# Reading a nanobody interface, swap by swap

Our starting design is a 125-residue nanobody modelled against an MPN domain-containing protein from Bacteroidota.

Target sequence: MVSRGGLTATLVDVRMILKKALELSATGMIISHNHPSGKLQPSSGDKQVTKKIKEAAKVMDIMVLDHIIIAGTSYFSFADEGLM

Starting nanobody: DVQLVESGGGLVQPGGSLRLSCAASGFTISDYDMGWFRQAPGKEREFIGAIFKGLDFTYYAVSEKGRFTISRDNSKNTLYLQMNSLRPEDTAVYYCAAADGFNVLAIGPGYFEYWGQGTLVTVSS

Structure prediction before any mutation:
């Protein structure tokens, strides 16, 4: 059972991401989502969700190490671009 | 019939290099998040790094950045770990692992479903 093809930026998705990380006893995680349009640049919504997940995870002692936007075989890394 | 088989371990002198291979069968490695771990005698299994399914994006534990490189060859369905500048503290059994991941790659052995048997690397003069 695997979610493929995208990350949604809703509050429900934030809770499900954190729930999974807690179930796995993870101390760190890297999140990703697809831009079917092919655009690699993060939207303002992408930036807001990243901040929200990062802050919520930090309270639980889980680090969000990067957020990867995927477009085909290309990617954009929040960490590489100084946006984490 | 999912299987991961590590090879390439052995005895190497300090400062030396080794390349480990992890041959996969029963699944296509580009559809999985793939990782490397190691376990030194008397220690817990330690995360080295991982490569995302379908991407050339790799993440390394901070302590290993710059010395180790993860790559894969999809045509051979094989994951590699190139280890340079080896030190006695790198002595360990090295494991490859696979996860049928989703939008989150969790750092830790609990994330990975499939494991190889391990290959021993000994760094000693």
């Amino acid at each position: 059972m695997v979610s493929r093809g995208g990350l949604t930026a809703t509050l429900v998705d934030v809770r499900m991401i954190l729930k999974k990380a807690l179930e796995l006893s993870a101390t760190g995680m890297i999140i990703s989502h697809n831009h079917p349009s092919g655009k690699l640049q993060p939207s303002s919504g992408d930036k807001q969700v990243t901040k929200k997940i990062k802050e919520a995870a930090k309270v639980m002692d889980i680090m969000v190490l990067d957020h990867i936007i995927i477009a085909g075989t290309s990617y954009f890394s929040f960490a590489d671009e100084g946006l984490m | 019939d999912v299987q991961l088989v590590e090879s390439g371990g052995g005895l190497v002198q300090p400062g030396g290099s080794l390349r480990l291979s992890c041959a996969a069968s029963g699944f296509t490695i580009s559809d999985y998040d793939m990782g490397w771990f190691r376990q030194a005698p008397g220690k817990e299994r330690e995360f080295i790094g991982a490569i995302f399914k379908g991407l050339d994006f790799t993440y390394y534990a901070v302590s290993e950045k710059g010395r180790f490189t993860i790559s894969r060859d999809n045509s051979k369905n094989t994951l590699y770990l190139q280890m340079n500048s080896l030190r006695p503290e790198d002595t360990a059994v090295y494991y490859c692992a696979a996860a049928d991941g989703f939008n989150v790659l969790a750092i830790g052995p609990g994330y990975f479903e499939y494991w190889g048997q391990g290959t021993l690397v000994t760094v000693s003069s």

Numbering runs sequentially along each chain and follows no antibody scheme. Two binder loops make the contacts. In CDR2, F52, L55, F57 and Y59 cover a mostly hydrophobic patch formed by target I30, L65, I68, I70, T73 and Y75. In CDR3, N103, L105 and I107 pair backbone to backbone with target S32, I30 and G28, while F102, V104 and Y111 reach the target's helical residues K20, I17 and L24.

Each candidate makes swaps in the parent sequence, meaning the best binder so far. Every structure and outcome here is a computational prediction, with no lab measurement behind it.

## 1. K53P

Binder K53, in CDR2, has no steady contact with the target. K53P is predicted to destabilize the complex, so the parent sequence stays. No reliable pose emerges to explain why, though proline may restrict this version of the loop unfavorably.

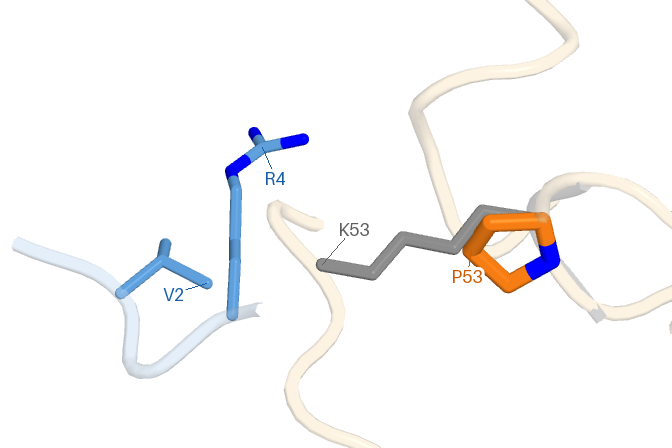
K53P laid onto the parent's pose, with the old side chain gray, the new one orange, and target V2 and R4 blue. Dashes in these pictures mark polar contacts in a single prediction; some don't hold up in repeat predictions, and the text doesn't count them.

## 2. L55V

Also in CDR2, L55 rests on target I70, T73 and Y75. L55V is expected to raise affinity and joins the parent sequence. Valine keeps I70 and T73 but gives up Y75. The contacts alone don't explain the gain, though a compact, branched side chain may fit more easily.

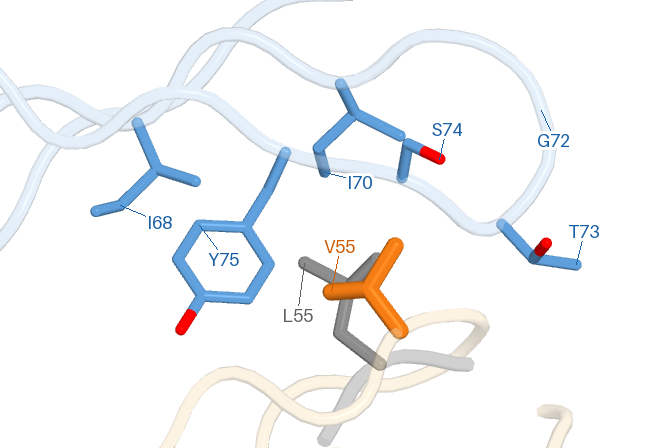
L55V beside target I70, T73 and Y75.

## 3. F57W

The CDR2 ring of F57 lies against target I30, I68 and Y75. The F57W change hurts predicted binding and is dropped. Tryptophan keeps all three partners and adds target D66, so the cost may lie in accommodating its larger ring.

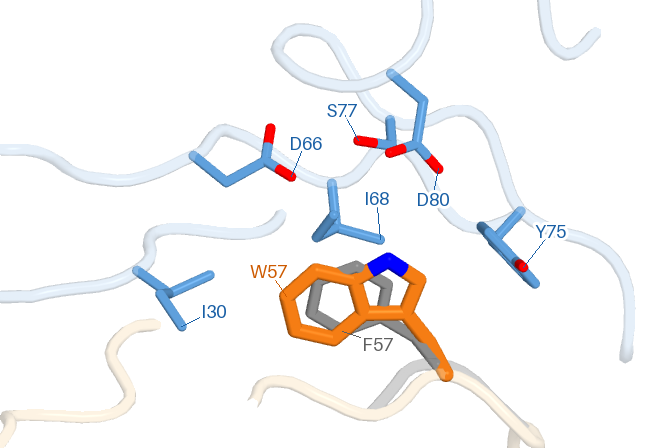
F57W among target I30, D66, I68 and Y75.

## 4. V104F

In CDR3, V104 touches target I17 and M29, between helix and strand. The V104F variant's predicted binding parallels that of the parent sequence, so valine stays. Phenylalanine also reaches target K20, A21 and I31. There seems to be room for a ring, but no net reward.

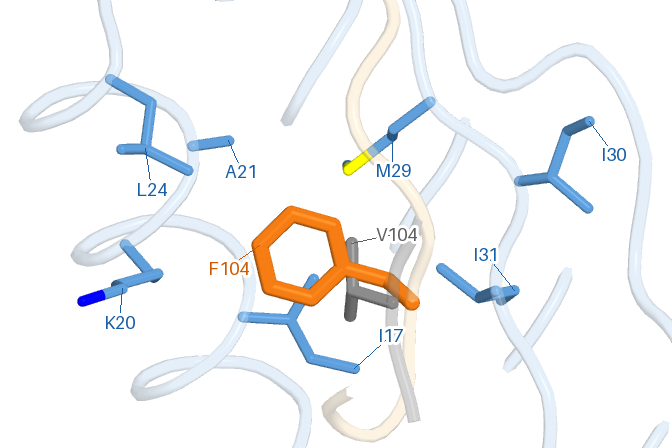
V104F with target I17, K20, A21, M29 and I31.

## 5. Y59K

Y59 in CDR2 covers target I30 and L65. Introduced into this binder, Y59K is a predicted setback and is not kept. Lysine retains both contacts and forms a salt bridge with target D66, while binder F57 loses target I30. The charge pair probably cannot repay the loss of aromatic packing.

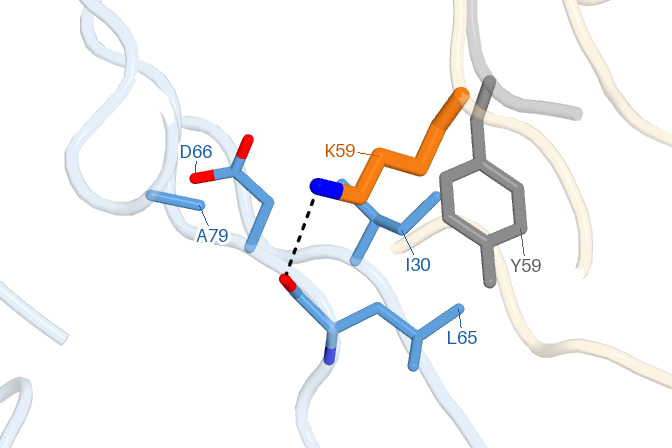
Y59K near target I30, L65 and D66.

## 6. V55E and F102L

This candidate alters both loops: V55 touches target I70 and T73, and F102 leans on target K20. Together, V55E and F102L are predicted to destabilize the complex severely, and both are discarded. The candidate has no dependable pose. Placing a charge against hydrophobic I70 is a plausible cause, but the swaps cannot be separated.

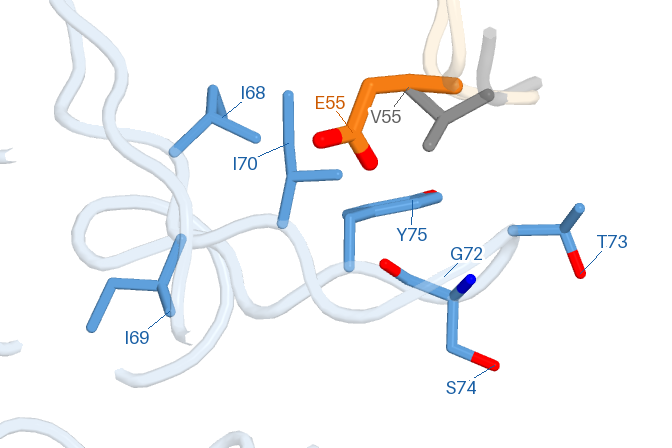
V55E laid onto the parent's pose, near target I70, T73 and Y75.

## 7. F102G and V104I

Within CDR3, F102 contacts target K20, and V104 contacts target I17 and M29. F102G with V104I is expected to leave affinity about intact, and the parent sequence stands. Glycine only grazes target S32, while isoleucine shifts onto K20. The ring at 102 looks dispensable, at least alongside this isoleucine.

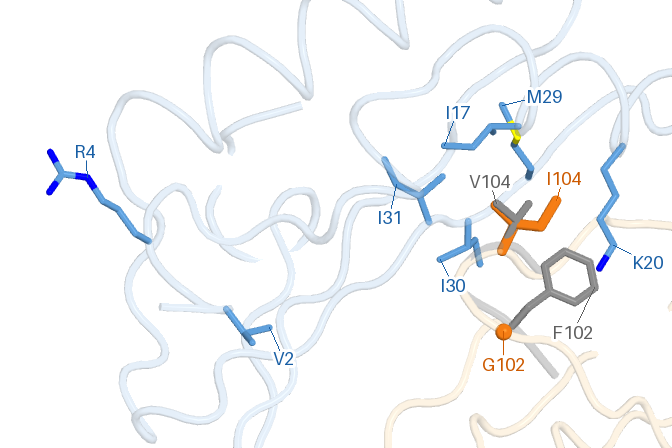
F102G and V104I with target I17, K20 and M29.

## 8. F102G and A106L

F102G again removes the ring from target K20, now paired with A106L. Binder A106, in CDR3, only brushes target L24, A26, G28 and M29. The double change helps predicted binding, and both swaps carry forward.

Leucine settles against target K20, A21, A26 and M29, while glycine hardly reaches target S32. Filling the space between helix and strand is the likely benefit, although A106L is never tested alone.

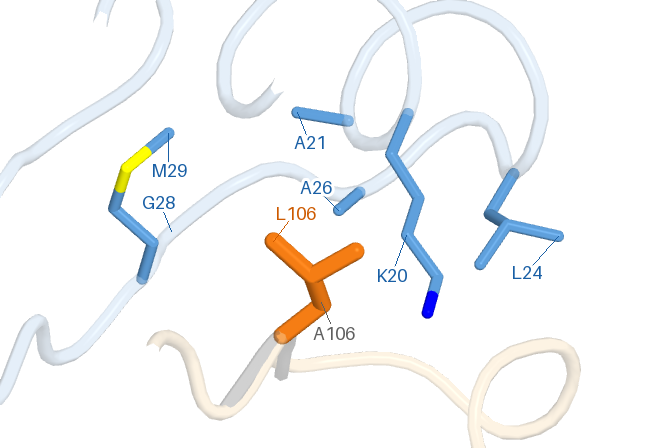
A106L among target K20, A21, A26 and M29.

## 9. F57Y

F57Y adds a hydroxyl to the binder ring that sits on target I30, I68 and Y75. The variant's computed binding roughly matches the parent's, so phenylalanine remains. Tyrosine preserves the packing and hydrogen-bonds to target D66. That bond may simply replace ones both groups would make with water.

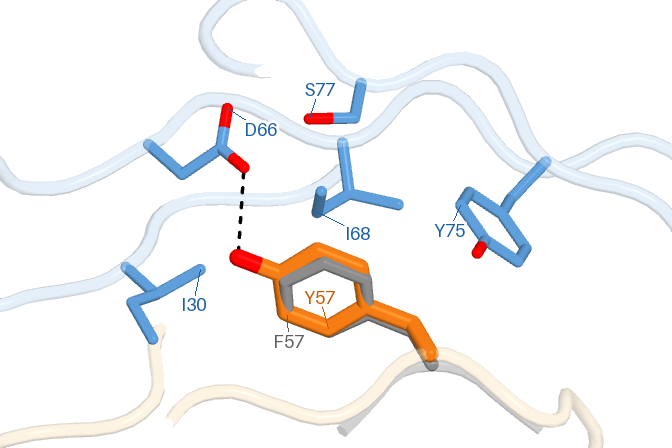
F57Y beside target I30, D66, I68 and Y75.

## 10. G108S

G108 in CDR3 makes no consistent target contact. G108S is a predicted improvement for binding and enters the parent sequence. Serine nestles against target L24 and A26 and hydrogen-bonds to the L24 backbone. It probably anchors this stretch of loop, and may also reduce its flexibility.

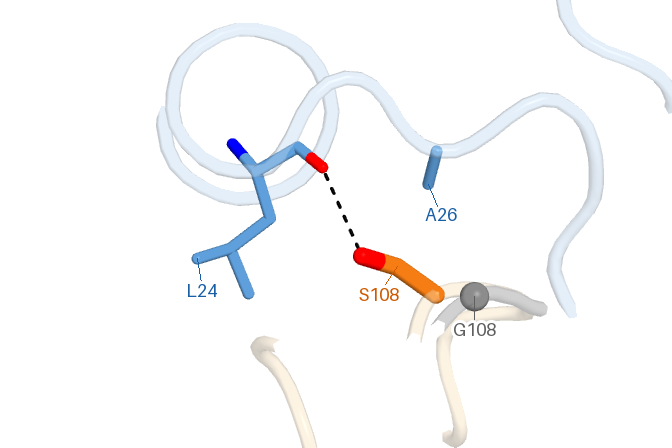
G108S next to target L24 and A26.

## 11. V55Y

V55Y puts a large ring where the binder's valine meets target I70 and T73. The modelled complex is destabilized, so valine stays. Tyrosine holds only I70, and the losses spread: binder F52 leaves target I68, F57 leaves target I30, and G102 loses a backbone hydrogen bond to target S32. The extra bulk seems to push other contacts out of place.

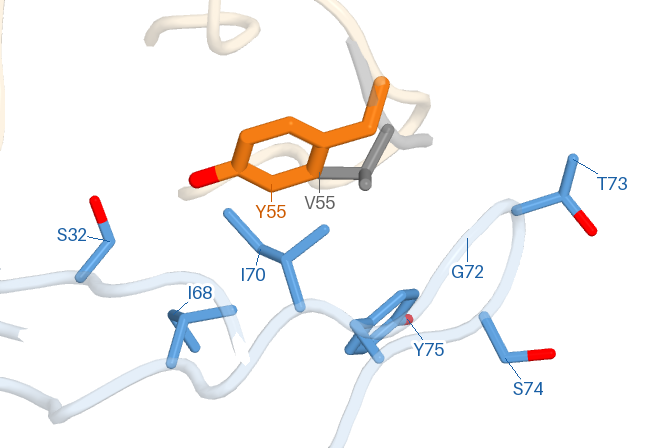
V55Y with target S32, I68, I70 and T73.

## 12. F52L and K53P

In CDR2, F52 sits on target I30 and I68, while K53 has no regular partner. F52L with K53P is expected to raise affinity, and both are adopted.

Leucine keeps only I68, and proline makes no steady contact. The gains appear elsewhere: binder V55 reaches target Y75, F57 reaches target D66, and N103 adds a hydrogen bond to the backbone of target S32. K53P alone fares worse in the starting design, so its effect may depend on a smaller neighbor or on the intervening swaps. Alternatively, F52L may outweigh a lingering cost.

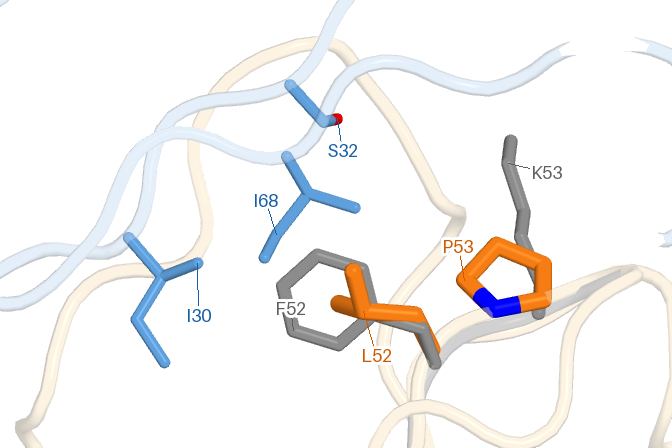
F52L and K53P near target I30, S32 and I68.

## 13. F57Y and G102S

Binder F57 now touches target I30, D66, I68 and Y75, and G102 skims target S32. Combining F57Y and G102S is neutral for predicted binding, and neither is kept. Tyrosine again bonds to D66, serine adds little contact, and binder N103 loses its extra bond to S32. The gain and loss may offset each other.

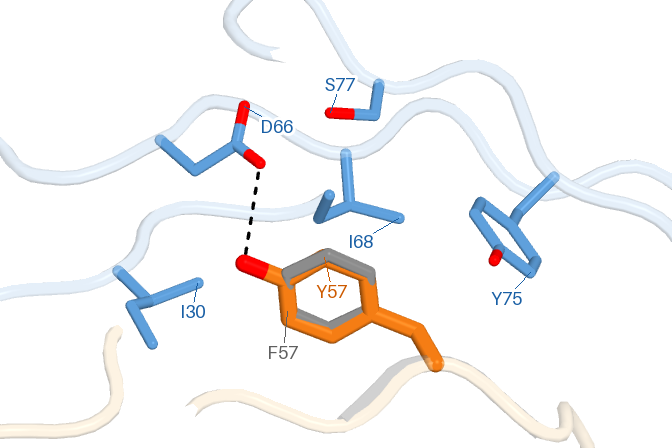
F57Y with target I30, D66, I68 and Y75.

## 14. L105V and S108F

In CDR3, L105 pairs its backbone with target I30, while S108 touches target L24 and A26 and bonds to the L24 backbone. With L105V and S108F, predicted binding falls far below that of the parent sequence, which stays.

Valine maintains the backbone pairing. Phenylalanine keeps serine's neighbors but cannot make its hydrogen bond. Binder F57 also loses target D66, and N103 its extra bond to target S32. Crowding and a lost anchor at 108 could be responsible, but valine may contribute too.

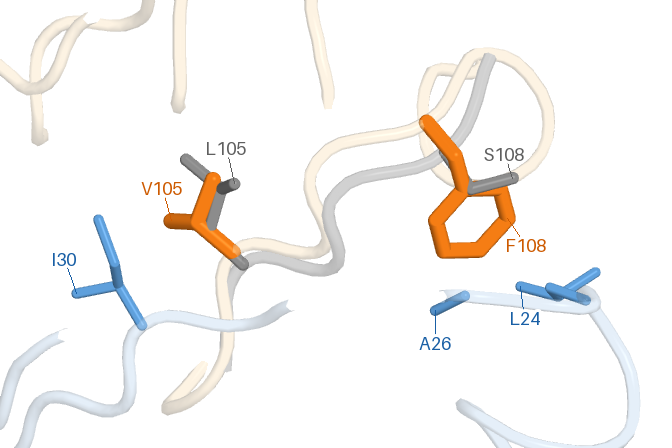
L105V and S108F beside target L24, A26 and I30.

## 15. V55N and N103D

Binder V55 lies on target I70, T73 and Y75, and N103 makes two hydrogen bonds to the backbone of target S32. V55N with N103D is a setback for computed binding and is set aside.

Asparagine at 55 makes only faint contact, and aspartate at 103 retains just the backbone-to-backbone bond. Either could matter: the first is polar against a greasy surface, and the second has no side-chain amide to donate a hydrogen bond.

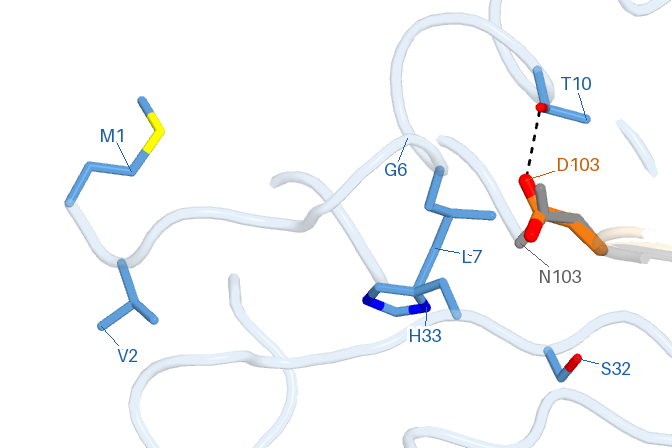
N103D near target S32 and H33.

## 16. G54Q

G54 in CDR2 lightly brushes target G72 and T73. G54Q leaves the complex's predicted stability about unchanged, so glycine remains. Glutamine only skims T73, suggesting that its side chain points mostly into solvent.

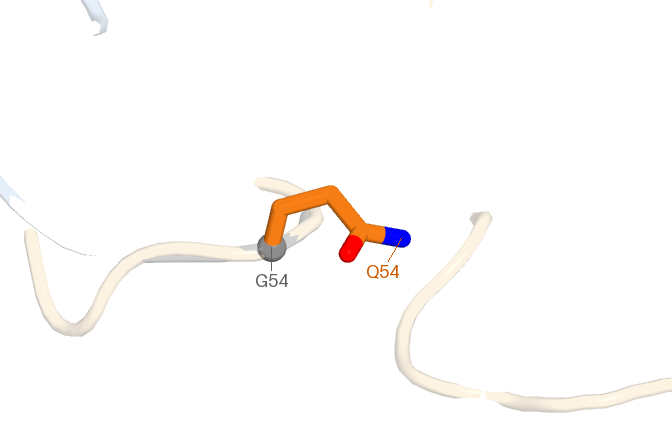
G54Q, with no target residue close enough to be drawn.

## 17. L52G and G110D

L52 in CDR2 rests on target I68, and G110 in CDR3 just reaches target L24. L52G with G110D is expected to lower affinity sharply, and neither carries forward. Glycine loses hold of I68, while aspartate presses against L24. Lost hydrophobic packing, a looser loop and a charge beside leucine are all possible causes.

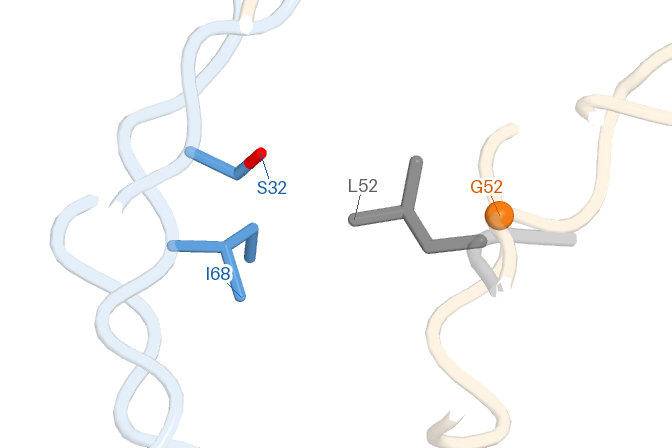
L52G near target S32 and I68.

## The resulting design

Candidate 12 is the best overall, carrying F52L, K53P, L55V, F102G, A106L and G108S. Its interface is confidently modelled, and its predicted binding is far better than the starting design's.

Final nanobody: DVQLVESGGGLVQPGGSLRLSCAASGFTISDYDMGWFRQAPGKEREFIGAILPGVDFTYYAVSEKGRFTISRDNSKNTLYLQMNSLRPEDTAVYYCAAADGGNVLLISPGYFEYWGQGTLVTVSS

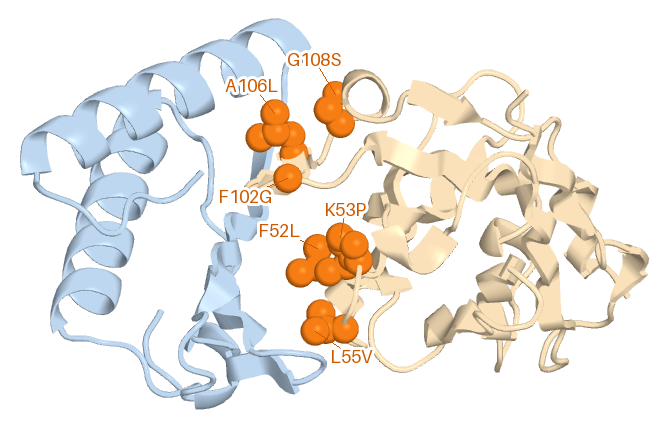
The final complex, with the target pale blue, the binder pale orange, and side chains that differ from the start as orange spheres.

## What this target wants

The predictions favor a CDR3 that runs along the target's strand, with binder positions 103, 105 and 107 pairing with the backbone of target S32, I30 and G28. Around that spine, the best design uses asparagine at 103 for an extra hydrogen bond, hydrophobic side chains at 104 and 106 between helix and strand, and a small hydrogen-bond donor, serine, at 108. Position 102 can do without a ring.

In CDR2, they favor moderately sized hydrophobic groups: leucine at 52, alongside proline at 53, on target I68; compact valine at 55 on target I70, T73 and Y75; phenylalanine or tyrosine at 57; and tyrosine at 59 over target I30 and L65.

They argue against tyrosine at binder position 55, tryptophan at 57 and lysine at 59. Paired swaps also cast doubt on polar or charged residues at 55, glycine at 52, aspartate at 103 or 110, valine at 105 and a bulky ring at 108. Reaching for target D66 with a salt bridge or hydrogen bond brings no predicted gain, so judge each added contact by what it does to the rest of the interface.